A phenylalanine on a helix is the landmark of this site, a greasy ring in a neighborhood full of acidic side chains. It belongs to an AgmX/PglI C-terminal domain-containing protein from Archangium, possibly just one domain of it, and our binder is a nanobody.

Target: VPPAAEPPSSIEEGEEPMPELPPGTWDPEEVRVALRAVQPLVRECLVDAALRHPGAQTVRLRFTLEARGERGGFQRPEVVESTLQDPFVLACLLDAFADTQFSAPPGKAPLTLTHPFHFRPRKDGGP

Starting nanobody: EVQLVESGGGLVQAGGSLRLSCAASGSDFESLFSRWYRQAPGKQRELVASISSRGSTAYVDSVKGRFTISRDNAENTLYLQMNSLKPEDTAVYYCWDRDRNRPGTDYWGQGTQVTVSS

Computed backbone of the complex, before any changes:
Amino acid sequence: VPPAAEPPSSIEEGEEPMPELPPGTWDPEEVRVALRAVQPLVRECLVDAALRHPGAQTVRLRFTLEARGERGGFQRPEVVESTLQDPFVLACLLDAFADTQFSAPPGKAPLTLTHPFHFRPRKDGGP
Amino acid sequence: EVQLVESGGGLVQAGGSLRLSCAASGSDFESLFSRWYRQAPGKQRELVASISSRGSTAYVDSVKGRFTISRDNAENTLYLQMNSLKPEDTAVYYCWDRDRNRPGTDYWGQGTQVTVSS
Repeated sequence: VPPAAEPPSSIEEGEEPMPELPPGTWDPEEVRVALRAVQPLVRECLVDAALRHPGAQTVRLRFTLEARGERGGFQRPEVVESTLQDPFVLACLLDAFADTQFSAPPGKAPLTLTHPFHFRPRKDGGP
Repeated sequence: EVQLVESGGGLVQAGGSLRLSCAASGSDFESLFSRWYRQAPGKQRELVASISSRGSTAYVDSVKGRFTISRDNAENTLYLQMNSLKPEDTAVYYCWDRDRNRPGTDYWGQGTQVTVSS
């Protein structure tokens, strides 16, 4: 399969504002770094989901950011809400989070967040 | 350099069993997650089963209870045990794997034919 050399995605993804963070914990840009790090694997899951599911969809995940040294990860990801009844998408998303690492400042306390992923198939076609 | 090679397909009567294997060649390949897809003539390729590096599995509803995906990480080999086969399982089966060591890189096998006669 030829690599997808950054073509336009076959899905439209919604945006969600950054949630309010507890004071004295991770700052918003640190959280954005983490979310950007997981985005490529999440997008792969969502593109695959859109092949099987028409219409707008939302999957909401809870996860904990943890830093160990200068590396961070996502711990205990779980689906808390989903418009989909598709075990492949849910397993894909949980694995994307479990397998993603990012740069994080040392010494941060764990931070638990809930984050929605909104998507739908792009109407003007895909592969 | 990494190649996935499927084997174990063939002709089998309904109710029978087959075990598909997918061997990965490559000196530094390490699986991130693995899948089996199938494509029947005239139909879109569909995801049948997946297994994560943590051993978490998922299946399409039509094969639950009949198919089992597994992986031998020491041998870099992915398996699909197919029991209670039905004619609608007839398809070319493809393995797919995501490379842990090369982010964004995935590999496809060339496929193995499974034909289930009624």

Numbering is sequential along each chain, with no antibody scheme. Every structure here is computed, as is every verdict on whether binding rises, falls or holds; nothing is measured.

That phenylalanine is the target's F88, initially covered by the binder's L47, S50, A58 and V60. Nearby, the target's E44, D48 and D99 form salt bridges with binder arginines. Each step edits the parent sequence, meaning the best design so far.

## Step 1: D106->N

Q: The binder's D106, in CDR3, sits near the like-charged E44 of the target. Does D106->N improve predicted affinity?

A: No, it is steady. N106 has no lasting target contact, so the repulsion was probably minor. The parent sequence stays.

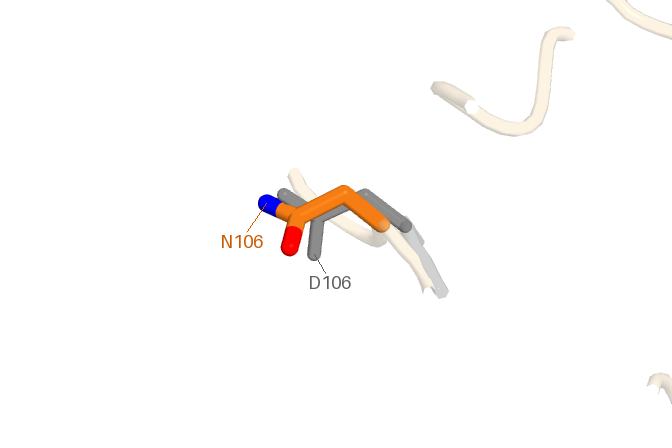
D106->N, with the old binder overlaid on the new pose and no target residue near enough to draw; close-ups show old side chains gray, new ones orange and target residues blue. These views use one predicted model apiece and draw its polar contacts as dashes; the discussion ignores those that don't recur across predictions.

## Step 2: R35->F and R98->F

Q: The binder's R35 (CDR1) and R98 (CDR3) form salt bridges with the target's D48 and E44, respectively. What happens to predicted binding with R35->F and R98->F?

A: It goes down, and the variant has no reliable docked structure. Phenylalanine cannot pair with a carboxylate, a likely cause, though neither edit is isolated. Both are dropped.

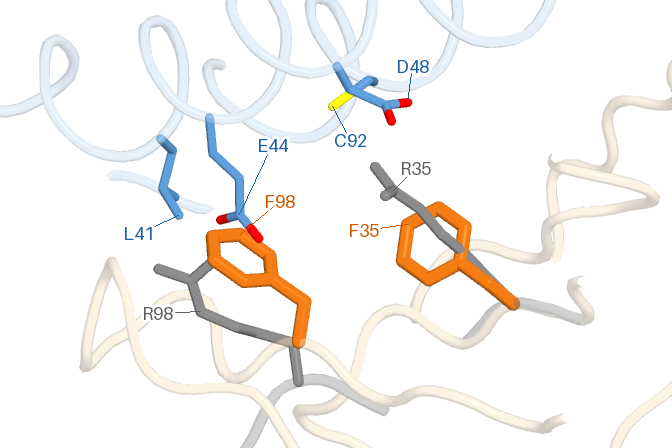
R35->F and R98->F, overlaid on the earlier pose near target E44 and D48.

## Step 3: Y59->L

Q: The binder's Y59, in CDR2, grazes the target's P87 and F88. Which way is Y59->L expected to shift affinity?

A: Neither way. L59 still brushes F88, suggesting a peripheral position where the ring adds little. We keep Y59.

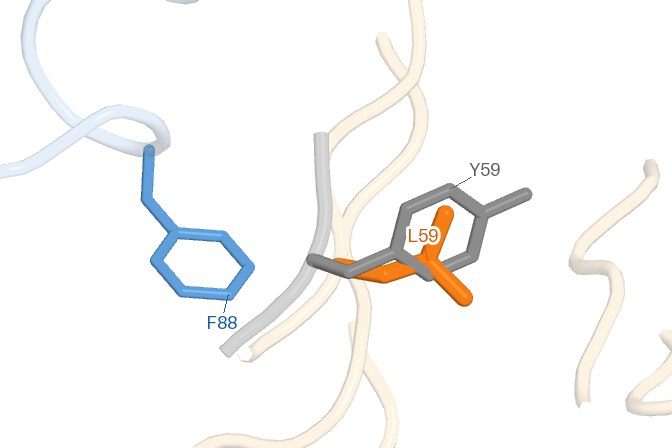
Y59->L beside target F88.

## Step 4: S50->R and R100->H

Q: The binder's S50 (CDR2) rests against the target's F88, while R100 (CDR3) skims D99. Is the variant with S50->R and R100->H predicted to bind more tightly than the parent sequence?

A: No, less tightly, and its placement is uncertain. A long, charged arginine may crowd F88, but the histidine could share the blame. Neither is kept.

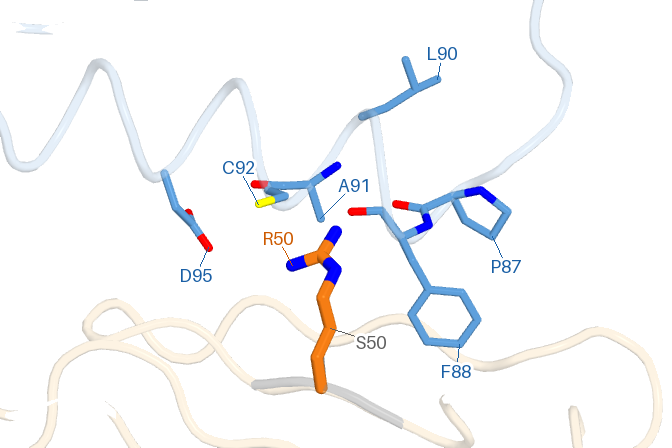
S50->R, overlaid on the earlier pose near target P87, F88 and A91.

## Step 5: S50->G and Y59->T

Q: The binder's S50 leans on the target's F88, and Y59 lightly touches P87 and F88. With S50->G and Y59->T, does predicted binding drop?

A: No, it holds steady. Both new residues only graze F88, so the serine hydroxyl seems dispensable here. The parent sequence is unchanged.

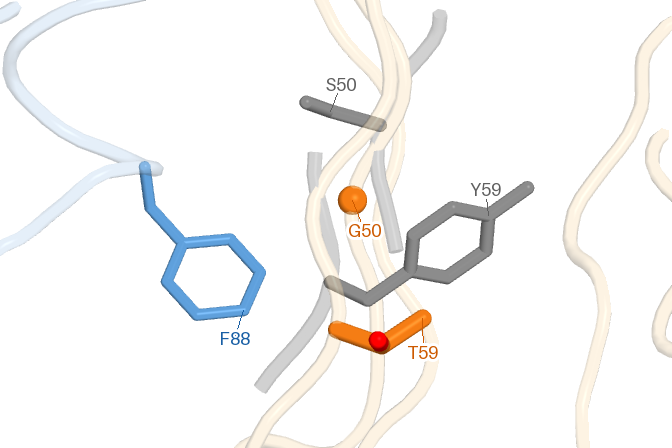
S50->G and Y59->T beside target F88.

## Step 6: R54->G

Q: The binder's R54, in CDR2, lies against the target's A98, hydrogen-bonds to its backbone and forms a salt bridge with D99. Does R54->G improve computed affinity?

A: No, it stays level, although G54 loses those contacts and merely brushes the target's D95. Perhaps exposed polar contacts gain little over contacts with water. R54 remains.

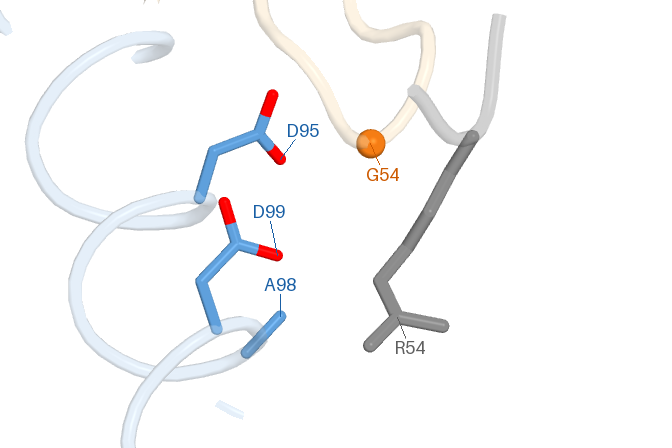
R54->G near target D95, A98 and D99.

## Step 7: R35->I

Q: The binder's R35 pairs with the target's D48. What happens to predicted binding in the R35->I variant?

A: It falls, with no trustworthy binding geometry. Both variants that make position 35 hydrophobic fare worse, and this one isolates the edit, suggesting that D48 needs its positive partner. We keep R35.

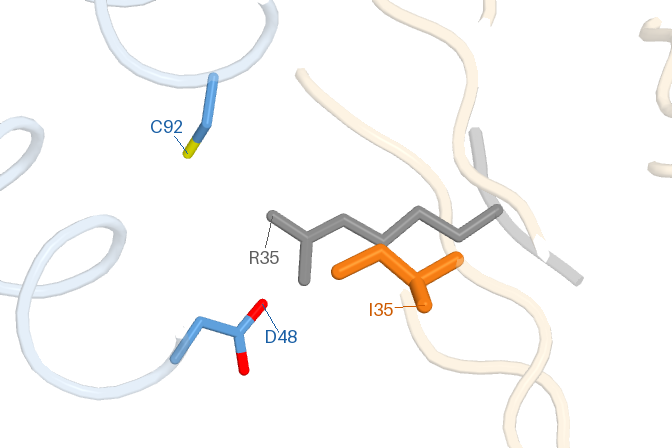
R35->I, near target D48 and C92.

## Step 8: F33->Y

Q: The binder's F33, in CDR1, just reaches the target's E44. In which direction should we expect F33->Y to move affinity?

A: Neither; it is likely unchanged. Y33 settles against the target's C92, but the added hydroxyl apparently buys nothing overall. The edit is set aside.

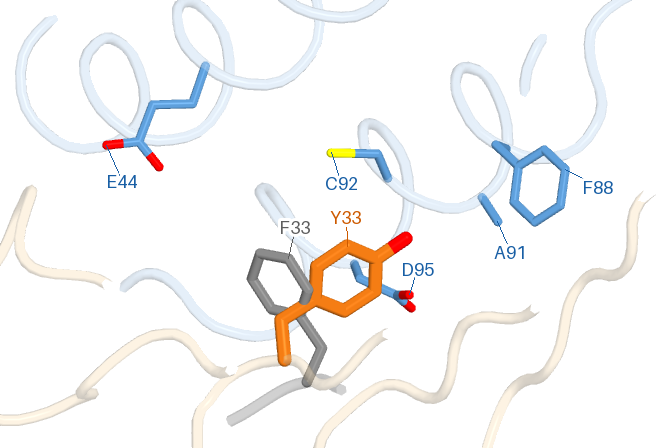
F33->Y among target E44, F88 and C92.

## Step 9: S52->Y

Q: The binder's S52, in CDR2, sits against the target's D95. Is the S52->Y variant predicted to bind more tightly than the parent sequence?

A: Yes, far more tightly. Y52 lies across the target's A91, C92 and D95 and hydrogen-bonds to the backbone of F88. Meanwhile, the binder's S53 and the backbone of R54 gain hydrogen bonds to D95.

Small side chains like alanine and cysteine leave room on a helix for a ring. Tyrosine probably fills that room, anchors its hydroxyl and seats the loop around D95. This becomes the parent sequence.

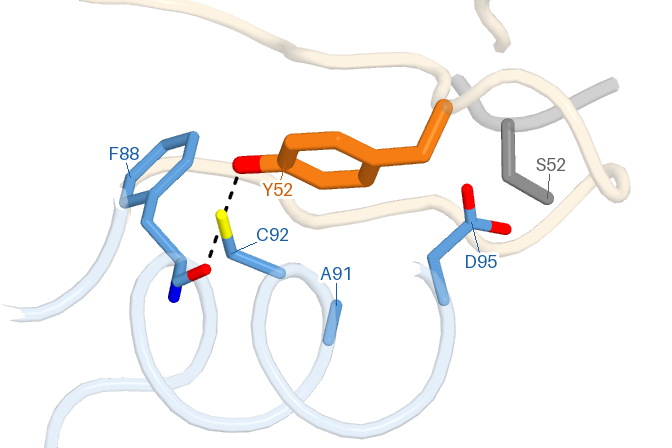
S52->Y with target F88, A91, C92 and D95.

## Step 10: A58->F

Q: The binder's A58, in CDR2, nestles against the target's P87 and F88. Does predicted binding drop with A58->F?

A: Yes, steeply, and the complex cannot be modelled with confidence. A space that suits a methyl group probably cannot take a ring, however hydrophobic the neighbors. A58 stays.

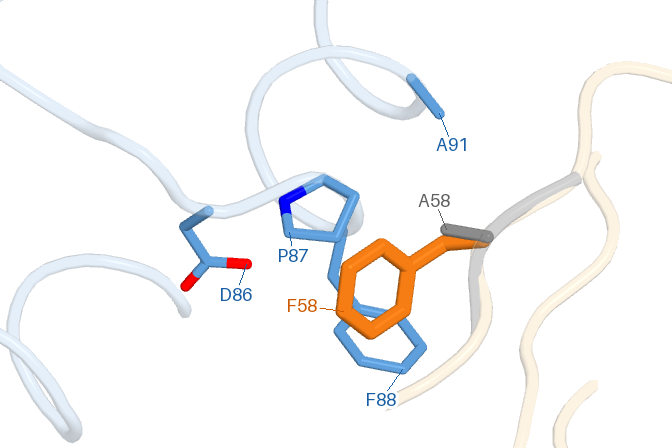
A58->F, overlaid on the earlier pose near target P87 and F88.

## Step 11: R54->N

Q: The binder's R54 now lies along the target's D95, A98 and D99, its backbone hydrogen-bonded to D95. Does R54->N improve predicted affinity?

A: No, it drops sharply, leaving no dependable pose. Glycine was tolerated before Y52 arrived, so the reseated loop may depend more on a long, positive side chain, though the contacts do not settle this. The edit is discarded.

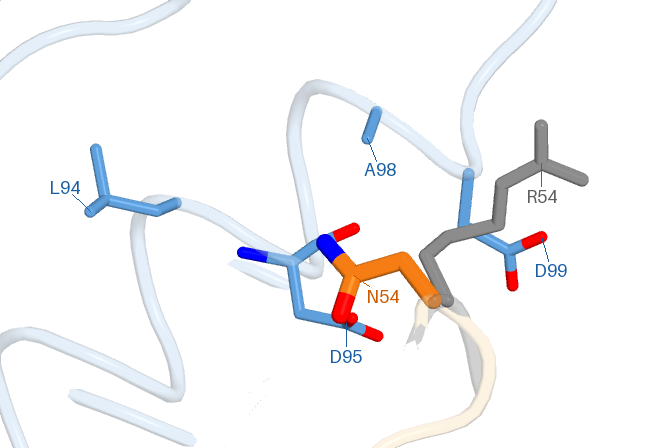
R54->N, overlaid on the earlier pose near target D95, A98 and D99.

## Step 12: Y52->G and A58->I

Q: The binder's Y52 covers the target's A91, C92 and D95 and bonds to F88's backbone, while A58 meets P87 and F88. What happens to computed binding with Y52->G and A58->I?

A: It goes far down, and no convincing complex emerges. Losing the ring and crowding position 58 are both plausible causes. Neither edit is carried forward.

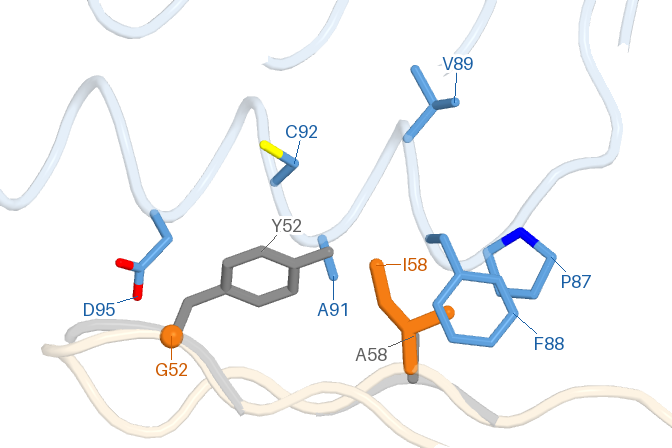
Y52->G and A58->I, overlaid on the earlier pose near target P87, F88, A91 and D95.

## Step 13: S56->T

Q: The binder's S56, in CDR2, touches the target's D95. Which way is S56->T predicted to shift affinity?

A: Upward. T56 hydrogen-bonds to D95 through both backbone and side chain, and also reaches the target's A91. Threonine keeps the hydroxyl while adding a methyl that likely improves the fit. T56 joins the parent sequence.

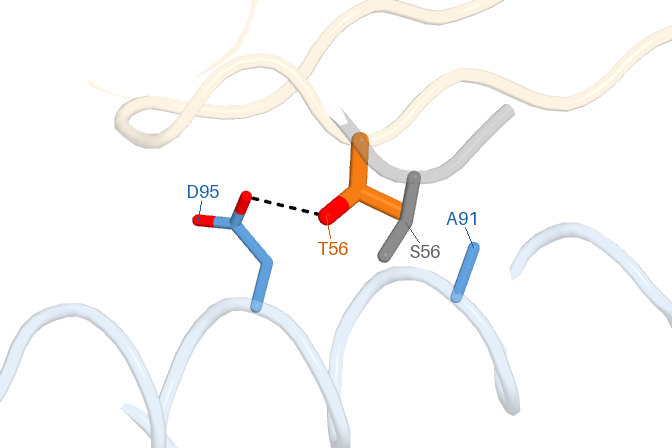
S56->T with target A91 and D95.

## Step 14: E30->D and R54->K

Q: The binder's E30, in CDR1, has no persistent target contact, while R54 runs along the target's D95, A98 and D99. Is the variant with E30->D and R54->K expected to bind more tightly?

A: Yes, more tightly. D30 remains out of contact, and K54 keeps arginine's contacts, including the backbone bond to D95. The contacts do not explain the gain, and neither edit can claim it alone. Both enter the parent sequence.

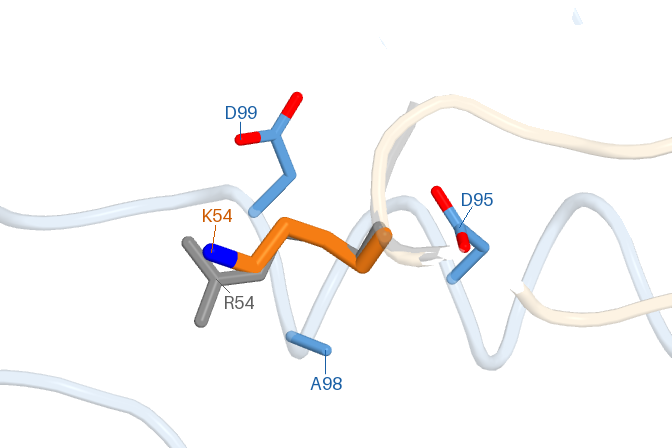
R54->K with target D95, A98 and D99.

## Step 15: S50->E

Q: The binder's S50 still rests on the target's F88. Does predicted binding drop in the S50->E variant?

A: Yes, heavily. E50 still meets F88, but the binder's Y52 loses its hydrogen bond to F88, S53 its backbone bond to D95, and L32 its contact with the target's E44. A larger, charged side chain probably pushes the binder out of register. We keep S50.

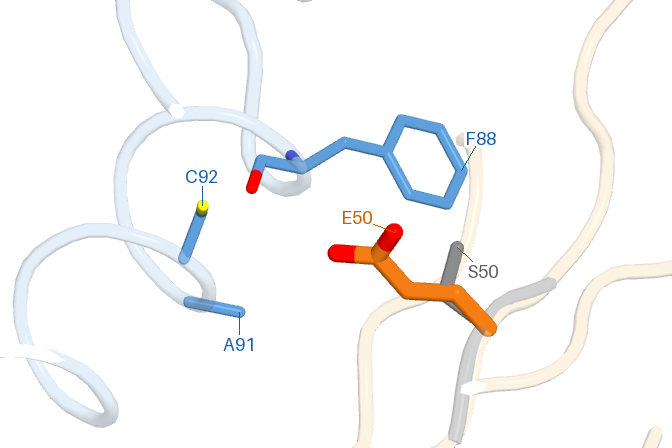
S50->E, with the old binder overlaid on the new pose, near target F88, A91 and C92.

## Step 16: S50->L and A58->I

Q: The binder's S50 and A58 both contact the target's F88. Do S50->L and A58->I improve predicted affinity?

A: No, it plunges, and the binder has no clear placement. The edits cannot be separated, but every variant enlarging either position fares worse, which points to limited space. Both are dropped.

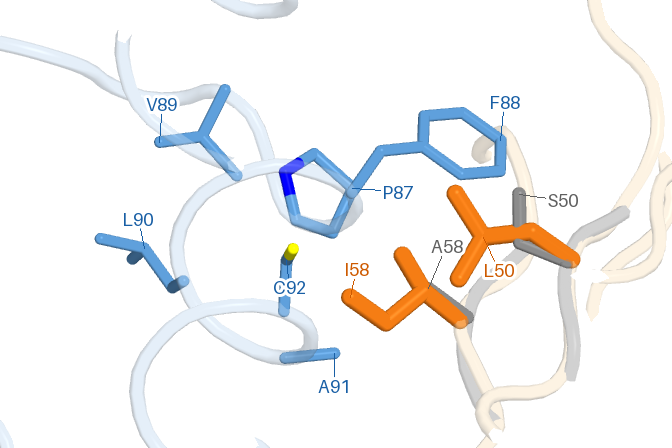
S50->L and A58->I, overlaid on the earlier pose near target P87, F88 and A91.

## What this target wants

The best design comes from step 14 and carries E30->D, S52->Y, R54->K and S56->T. Its modelled interface is confident, and its predicted binding is far better than the starting nanobody's.

Final nanobody: EVQLVESGGGLVQAGGSLRLSCAASGSDFDSLFSRWYRQAPGKQRELVASIYSKGTTAYVDSVKGRFTISRDNAENTLYLQMNSLKPEDTAVYYCWDRDRNRPGTDYWGQGTQVTVSS

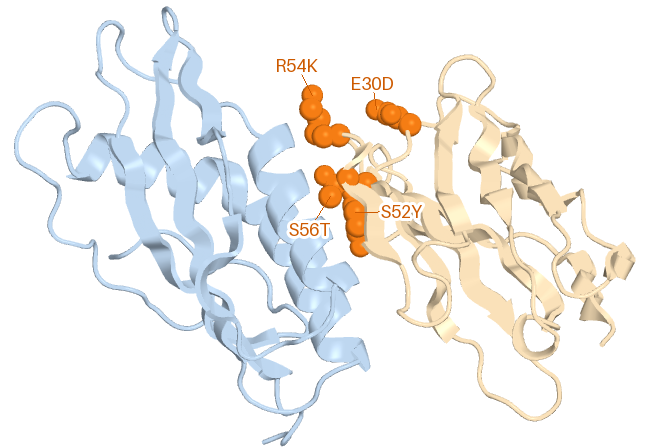
The whole final complex, with the target pale blue, the binder pale orange and side chains that differ from the start as orange spheres.

The predictions favor a binder whose CDR2 fits closely along the helix bearing the target's A91 and D95. That means tyrosine at binder position 52, threonine at 56 and a long, positive side chain at 54, with the backbone from 53 through 56 and the hydroxyls of S53 and T56 hydrogen-bonding to D95.

They also favor keeping the binder's R35 opposite the target's D48. In the final model, binder R98 and R100 likewise pair with target E44 and D99, though neither is tested alone. The modest edits tried at binder positions 33, 59 and 106 make little difference.

Around the target's F88, the predictions favor small residues at binder positions 50 and 58, flanked by L47 and V60. They argue against bulk or charge at 50, bulk at 58, a hydrophobic residue at 35 and asparagine at 54.